Engineer: The target is a zincin-like metallopeptidase toxin domain-containing protein from Escherichia coli, possibly just one domain of it.

Target sequence: ESLPKNATLYEVYHEVIHAKQFAKIGREAYEALGRLSREEHVLNEILKSKNLFNEAEIAHAIKYVEGLREKFMMGLIN

The starting binder is a nanobody: DVQLQASGGGSVQAGGSLRLSCVASQNISNDDLMGWYRQVPGSQRERVALILGSIIDYAGSVEGRFTISRDNAKNSIYLQMNNLKPEDSAVYYCRALIGRWYWGQGTQVTVSS

Folding the sequences together gives this model.
Amino acid sequence: ESLPKNATLYEVYHEVIHAKQFAKIGREAYEALGRLSREEHVLNEILKSKNLFNEAEIAHAIKYVEGLREKFMMGLIN
Amino acid sequence: DVQLQASGGGSVQAGGSLRLSCVASQNISNDDLMGWYRQVPGSQRERVALILGSIIDYAGSVEGRFTISRDNAKNSIYLQMNNLKPEDSAVYYCRALIGRWYWGQGTQVTVSS
Repeated sequence: ESLPKNATLYEVYHEVIHAKQFAKIGREAYEALGRLSREEHVLNEILKSKNLFNEAEIAHAIKYVEGLREKFMMGLIN
Repeated sequence: DVQLQASGGGSVQAGGSLRLSCVASQNISNDDLMGWYRQVPGSQRERVALILGSIIDYAGSVEGRFTISRDNAKNSIYLQMNNLKPEDSAVYYCRALIGRWYWGQGTQVTVSS
């Protein structure tokens, strides 16, 4: 995913965690996982380091994944 | 080459439970992605559940009802299937990425209403 010009710390960290996961497990494993499980991994890593983020950023991270879970249950994403 | 031997399939009434097992012919570790796919005649194999270290991934149709687990000491993964529905009827295949992809032979699950 590309970052906007004025990306927040959260947005930068979010994309870095995706990239680190890709590098660690490799393309074949990364592509086999569904989108929801990849995004839940990112949330879990953010929550392990939540002292780096303000309350609004943590609430956003949780809401983002909650929205993805709703789409997942409707069959709109994997 | 790695062989994957799946077992635990069978017939059960809707609402019932089954537990699938898959034993690998060599040692497995948390770095090996493993899991379950299923296939009904005339369709492609679909992802059911995958496990890679602490990462657990489910298809939406089974979320909340199925639980995947790993026991590296027994070279095995498991799929606990609860609240089974007729739509879950399929041949279930164990799959692993251990350097390269491997498939097991499959075990039939039949859920009657």

Where does it sit?

Analyst: On a mostly helical surface that includes the target's I25, E28, A29, A32 and S37, along with loop residues L33 and G34. Numbering runs sequentially along each chain, without an antibody scheme. All structures and changes in binding here are computed, not measured. Each variant carries a substitution in the binder and is compared with the baseline, the best design so far.

Engineer: How does L97F affect recognition of the target?

Analyst: Predicted recognition suffers greatly. L97, in CDR3, rests against the target's E28 and A29. The variant has no reliable pose, so I can only infer that a rigid aromatic ring fits poorly there.

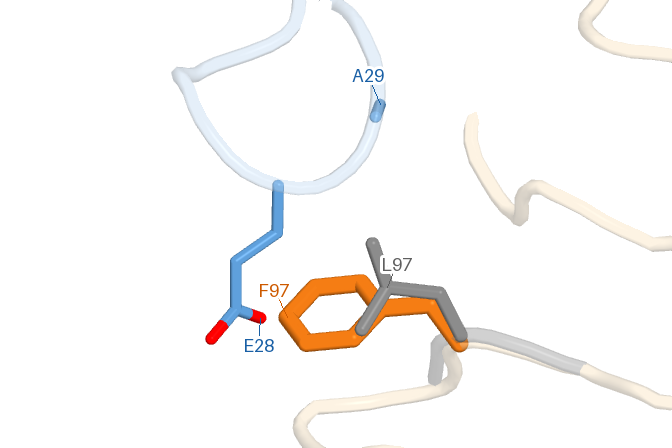
L97F overlaid on the baseline pose near target E28 and A29, with the old side chain gray, the new one orange and target residues blue. Here and below, any dashes link polar atoms that lie close in one sampled model; the text goes by what most predictions agree on, which may be fewer bonds.

Engineer: Is binding worse or better with Y58M?

Analyst: Neither, by prediction. Tyrosine and methionine alike only graze the target's F72 from this CDR2 position, so there seems little to gain or lose.

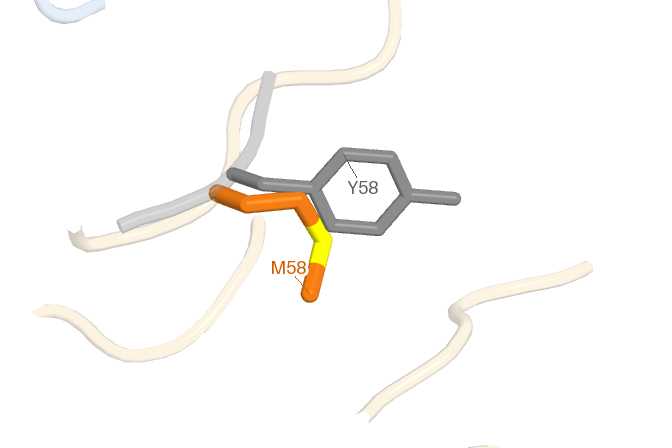
Y58M, with no target residue close enough to draw.

Engineer: Is I55K worth synthesizing for tighter binding?

Analyst: No, it is expected to bind far worse. I55, in CDR2, lies against the target's L33, and with lysine no dependable pose emerges. A long, charged side chain may be hard to accommodate beside that leucine.

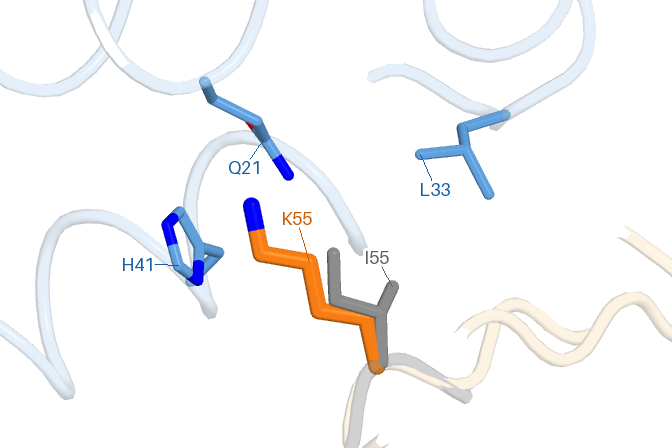
I55K overlaid on the baseline pose near target Q21, L33 and H41.

Engineer: Is the binder's L33V an upgrade over the baseline?

Analyst: No, it's a large predicted downgrade. This CDR1 leucine contacts the target's A29, and the valine variant cannot be placed with confidence. Valine is shorter and branches nearer the backbone; either could spoil the fit.

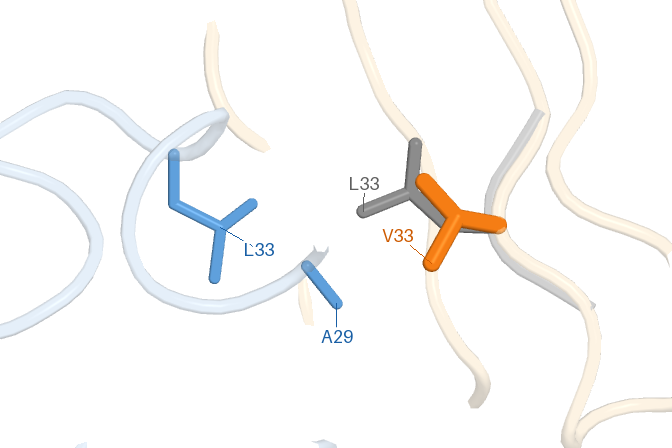
Binder L33V overlaid on the baseline pose near target A29 and L33.

Engineer: If I introduce D57S, what happens to binding?

Analyst: Modelled binding drops sharply. D57, in CDR2, sits against the target's L33 and S37 and hydrogen-bonds to S37 and the G34 backbone. The variant's pose is uncertain, but serine's short hydroxyl side chain probably cannot replace that carboxylate.

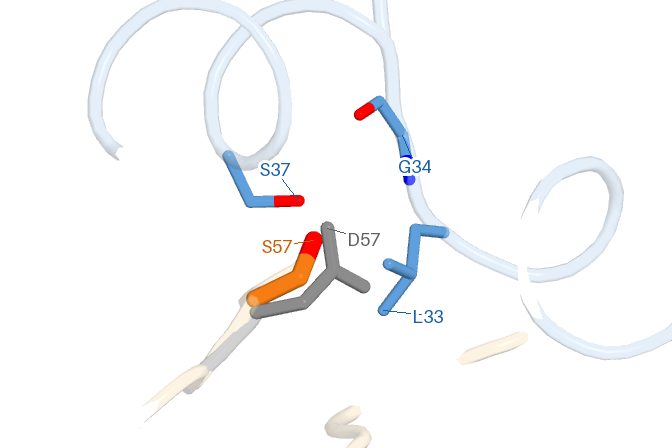
D57S overlaid on the baseline pose near target L33, G34 and S37.

Engineer: Briefly, I55F and binding?

Analyst: It impairs predicted binding severely, leaving no trustworthy pose. Phenylalanine is hydrophobic like isoleucine, yet fares as poorly as lysine, which suggests limited room beside the target's L33.

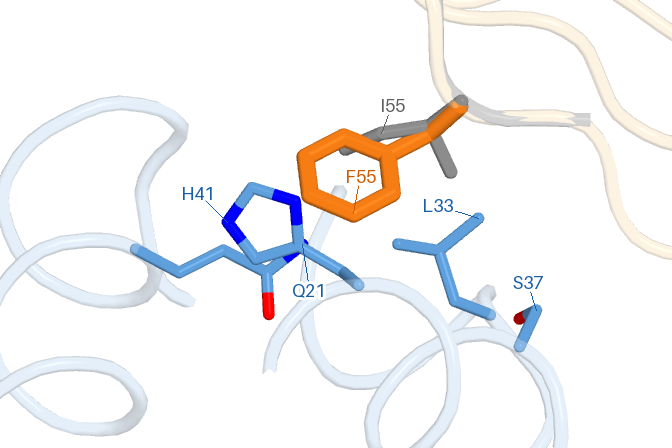
I55F overlaid on the baseline pose near target Q21, L33, S37 and H41.

Engineer: What does the binder's L33I do to recognition?

Analyst: Predicted recognition falls steeply, with no convincing pose. Isoleucine matches leucine in size but branches early, like valine. The contact with the target's A29 therefore seems to depend on leucine's shape.

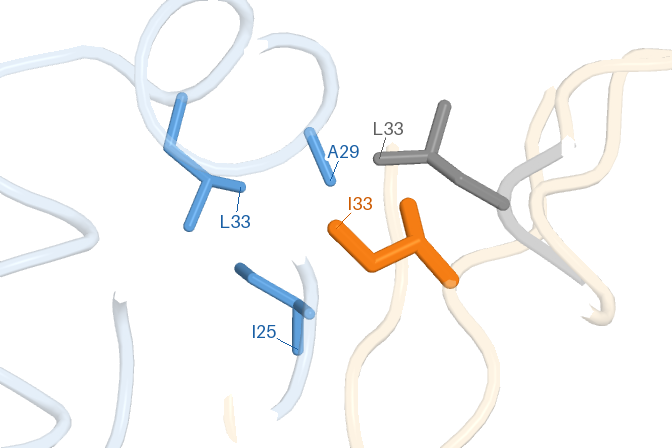
Binder L33I near target I25, A29 and L33.

Engineer: Does L52V make binding worse or better?

Analyst: Better, in the prediction. In CDR2, L52 contacts the target's I25; valine keeps that contact and adds the target's L33, while the binder's I55 gains contact with Q21. The smaller side chain may let the loop settle closer. This becomes the baseline.

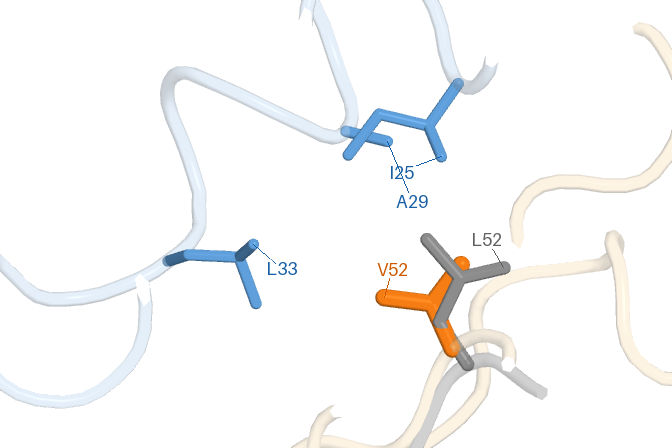
L52V near target I25, A29 and L33.

Engineer: Would D57P be worth making for tighter binding?

Analyst: No, it is expected to bind far worse, and its placement is unresolved. Proline cannot offer aspartate's side-chain hydrogen bonds to the target's G34 and S37, and it may also strain the binder's backbone.

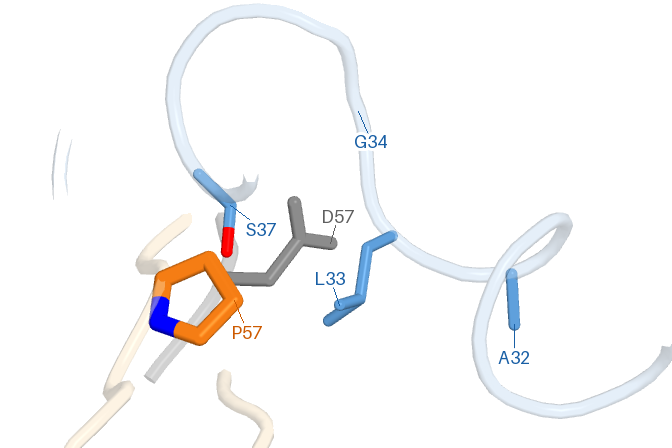
D57P near target A32, L33, G34 and S37.

Engineer: Is G53D an upgrade?

Analyst: Yes, a predicted upgrade. The CDR2 glycine has no consistent contact with the target, whereas aspartate lies against the target's K24 and forms a salt bridge with it. Pairing those opposite charges likely explains the gain. The baseline now carries L52V and G53D.

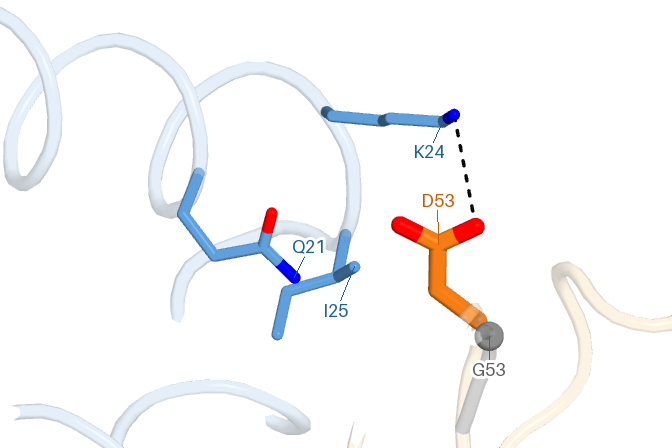
G53D near target Q21, K24 and I25.

Engineer: Suppose I introduce I56T. What happens?

Analyst: Predicted binding stays put. Either side chain at this CDR2 position only brushes the target's S37, so the added hydroxyl apparently has little to engage.

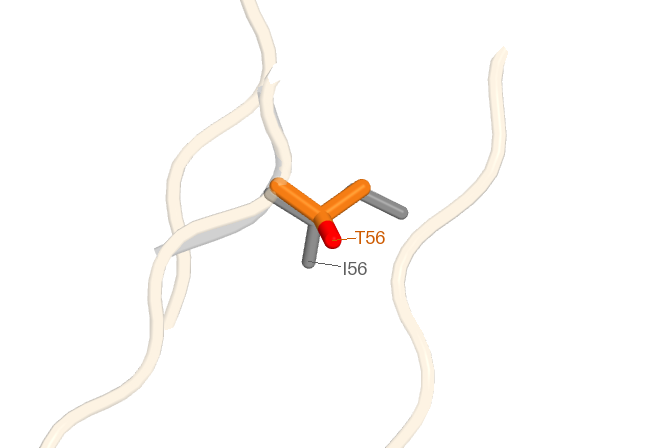
I56T, with no target residue near enough to show.

Engineer: In brief, D31N and binding?

Analyst: It improves predicted binding. This CDR1 position hardly reaches the target's K24 before or after, but the binder's W101, in CDR3, gains a hydrogen bond to the target's E28. The benefit may be indirect, and local contacts don't explain it. D31N joins the baseline.

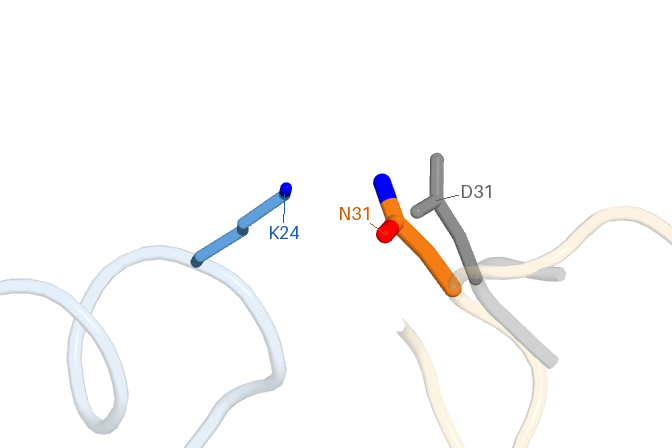
D31N near target K24.

Engineer: On this baseline, how does the binder's L33V affect recognition?

Analyst: Predicted recognition suffers badly. Valine still contacts the target's A29, but a hydrogen bond that the binder's D53 now makes to the target's Q21 is lost. Leucine's shape may help position the neighbouring loop as well.

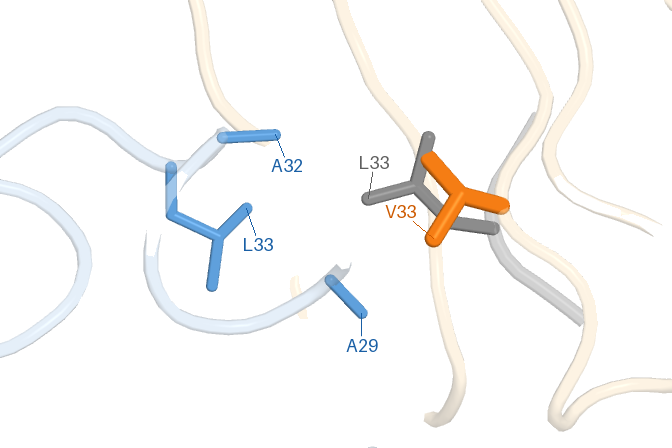
Binder L33V near target A29, A32 and L33.

Engineer: Is binding worse or better with D57F?

Analyst: Worse, as modelled. The ring rests on the target's S37 and F72, giving up aspartate's hydrogen bonds and its contact with the target's L33. The binder's R47 gains hydrogen bonds to the target's backbone at A32 and L33. However, binder residues L50 and E63 lose the target's L33 and F72 respectively, and the W101 bond to E28 goes. The new contacts apparently don't compensate.

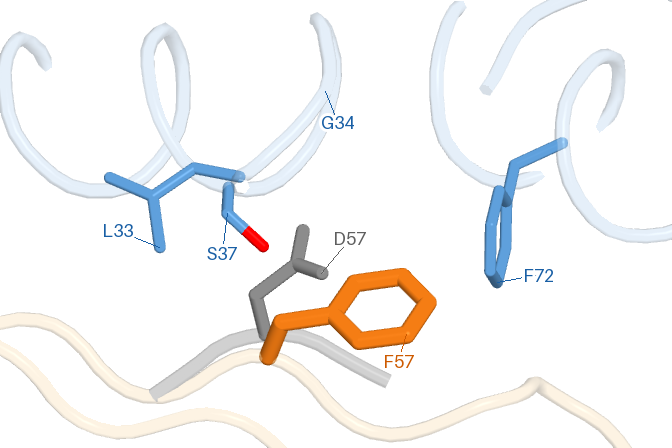
D57F near target L33, G34, S37 and F72.

Engineer: Is D57R worth synthesizing?

Analyst: No, its expected binding is far worse, with no reliable pose. Arginine is longer, reverses the charge and donates hydrogen bonds where aspartate accepts them. Like the other replacements, it probably cannot reproduce aspartate's fit at the target's G34 and S37.

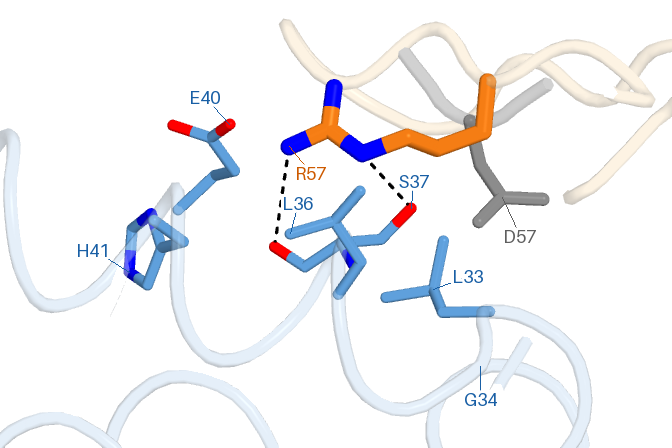
D57R near target L33, G34, L36, S37, E40 and H41.

Engineer: Is D53N an upgrade over the baseline?

Analyst: No, it's a predicted downgrade. Aspartate bonds to the target's Q21 and forms the salt bridge with K24; asparagine only skims K24 and I25. The binder's W101 also loses its hydrogen bond to E28. Since the side chains are similar in size, the charge likely matters.

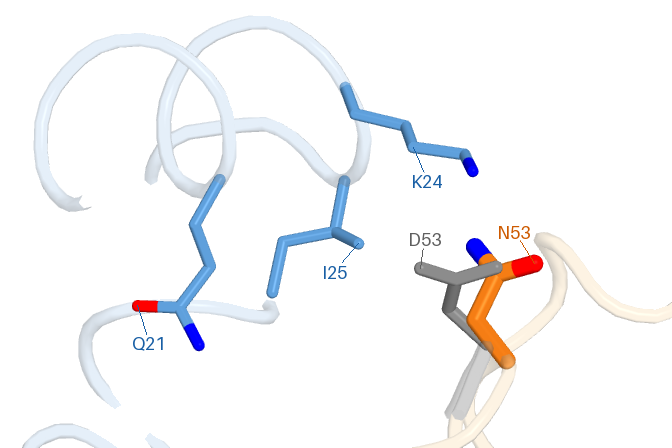
D53N near target Q21, K24 and I25.

Engineer: What happens if I introduce L50D?

Analyst: Computed binding decreases greatly. L50, in CDR2, covers the target's A32 and L33, while aspartate scarcely meets A32. The binder's I56 backbone gains a hydrogen bond to the target's S37, but W101 loses both its packing and its bond with E28. A charge probably suits this nonpolar patch poorly.

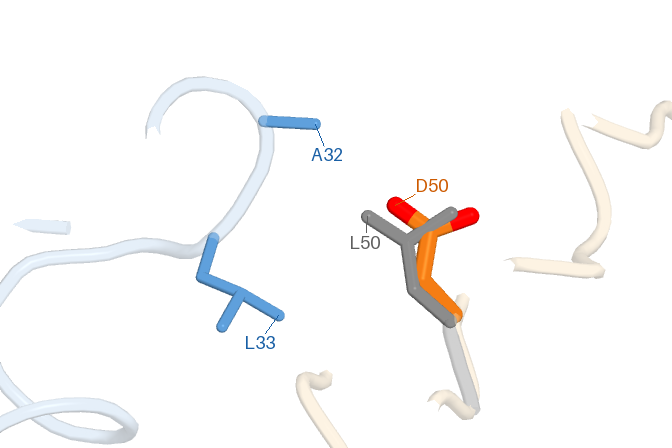
L50D near target A32 and L33.

Engineer: Briefly, I55S and binding?

Analyst: Essentially no predicted effect. Isoleucine now contacts the target's Q21, L33 and H41; serine instead hydrogen-bonds to Q21. Elsewhere, the binder's L50 loses the target's L33, and D53 and W101 lose their bonds to Q21 and E28. The contacts don't explain the even result, though it suggests a small residue is tolerated, at least on this baseline.

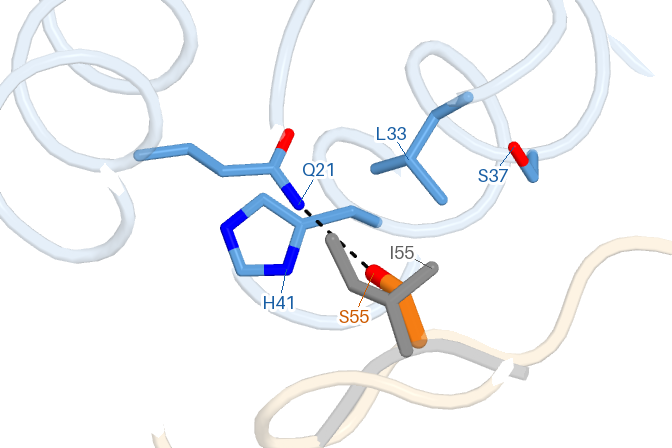
I55S near target Q21, L33, S37 and H41.

Engineer: How does L50K affect recognition?

Analyst: Predicted recognition suffers heavily. Lysine hydrogen-bonds to the target's A32 backbone but gives up leucine's packing on A32 and L33. The binder's D57, E63 and W101 also stop packing against the target's L33, F72 and E28, respectively. With either charge faring badly, this spot appears to need a nonpolar side chain.

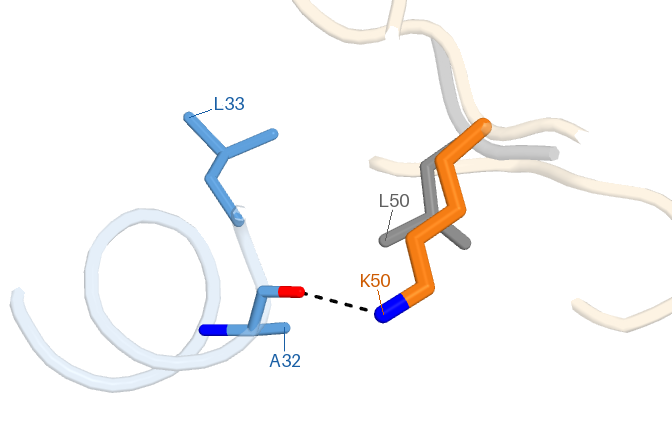
L50K near target A32 and L33.

Engineer: Which design comes out best overall?

Analyst: The one carrying L52V, G53D and D31N. Its predicted binding is far better than the starting design's, with moderate confidence in the modelled interface.

Final sequence: DVQLQASGGGSVQAGGSLRLSCVASQNISNNDLMGWYRQVPGSQRERVALIVDSIIDYAGSVEGRFTISRDNAKNSIYLQMNNLKPEDSAVYYCRALIGRWYWGQGTQVTVSS

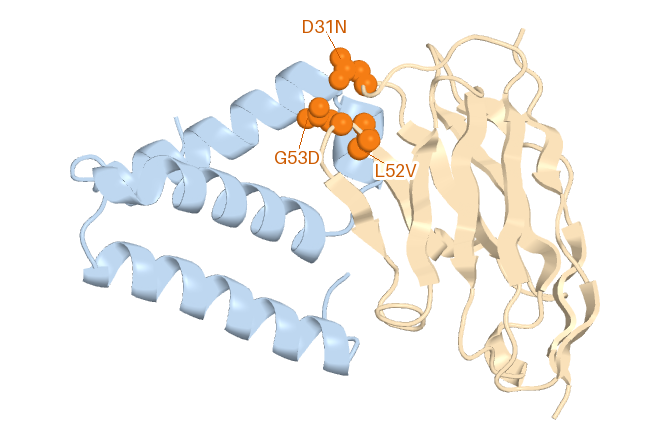
The whole final complex, with the target pale blue, the binder pale orange and side chains that differ from the start as orange spheres.

Engineer: So what does this target want from a binder?

Analyst: The predictions favor closely fitted nonpolar side chains over the target's I25, A29, A32 and L33. On the binder, that means leucines at 33, 50 and 97, and valine at 52. Around them, they favor aspartate at 57 for the target's G34 and S37, aspartate at 53 for K24 and Q21, and asparagine over aspartate at 31. The binder's W101 against E28 and A32, and E63 against F72, also form part of the interface, though neither is varied.

Binder positions 56 and 58 tolerate the substitutions tried, and 55 takes isoleucine or serine. The predictions argue against lysine or phenylalanine at 55, phenylalanine at 97, early branching at 33, a charge at 50, and giving up the aspartate at 53 or 57.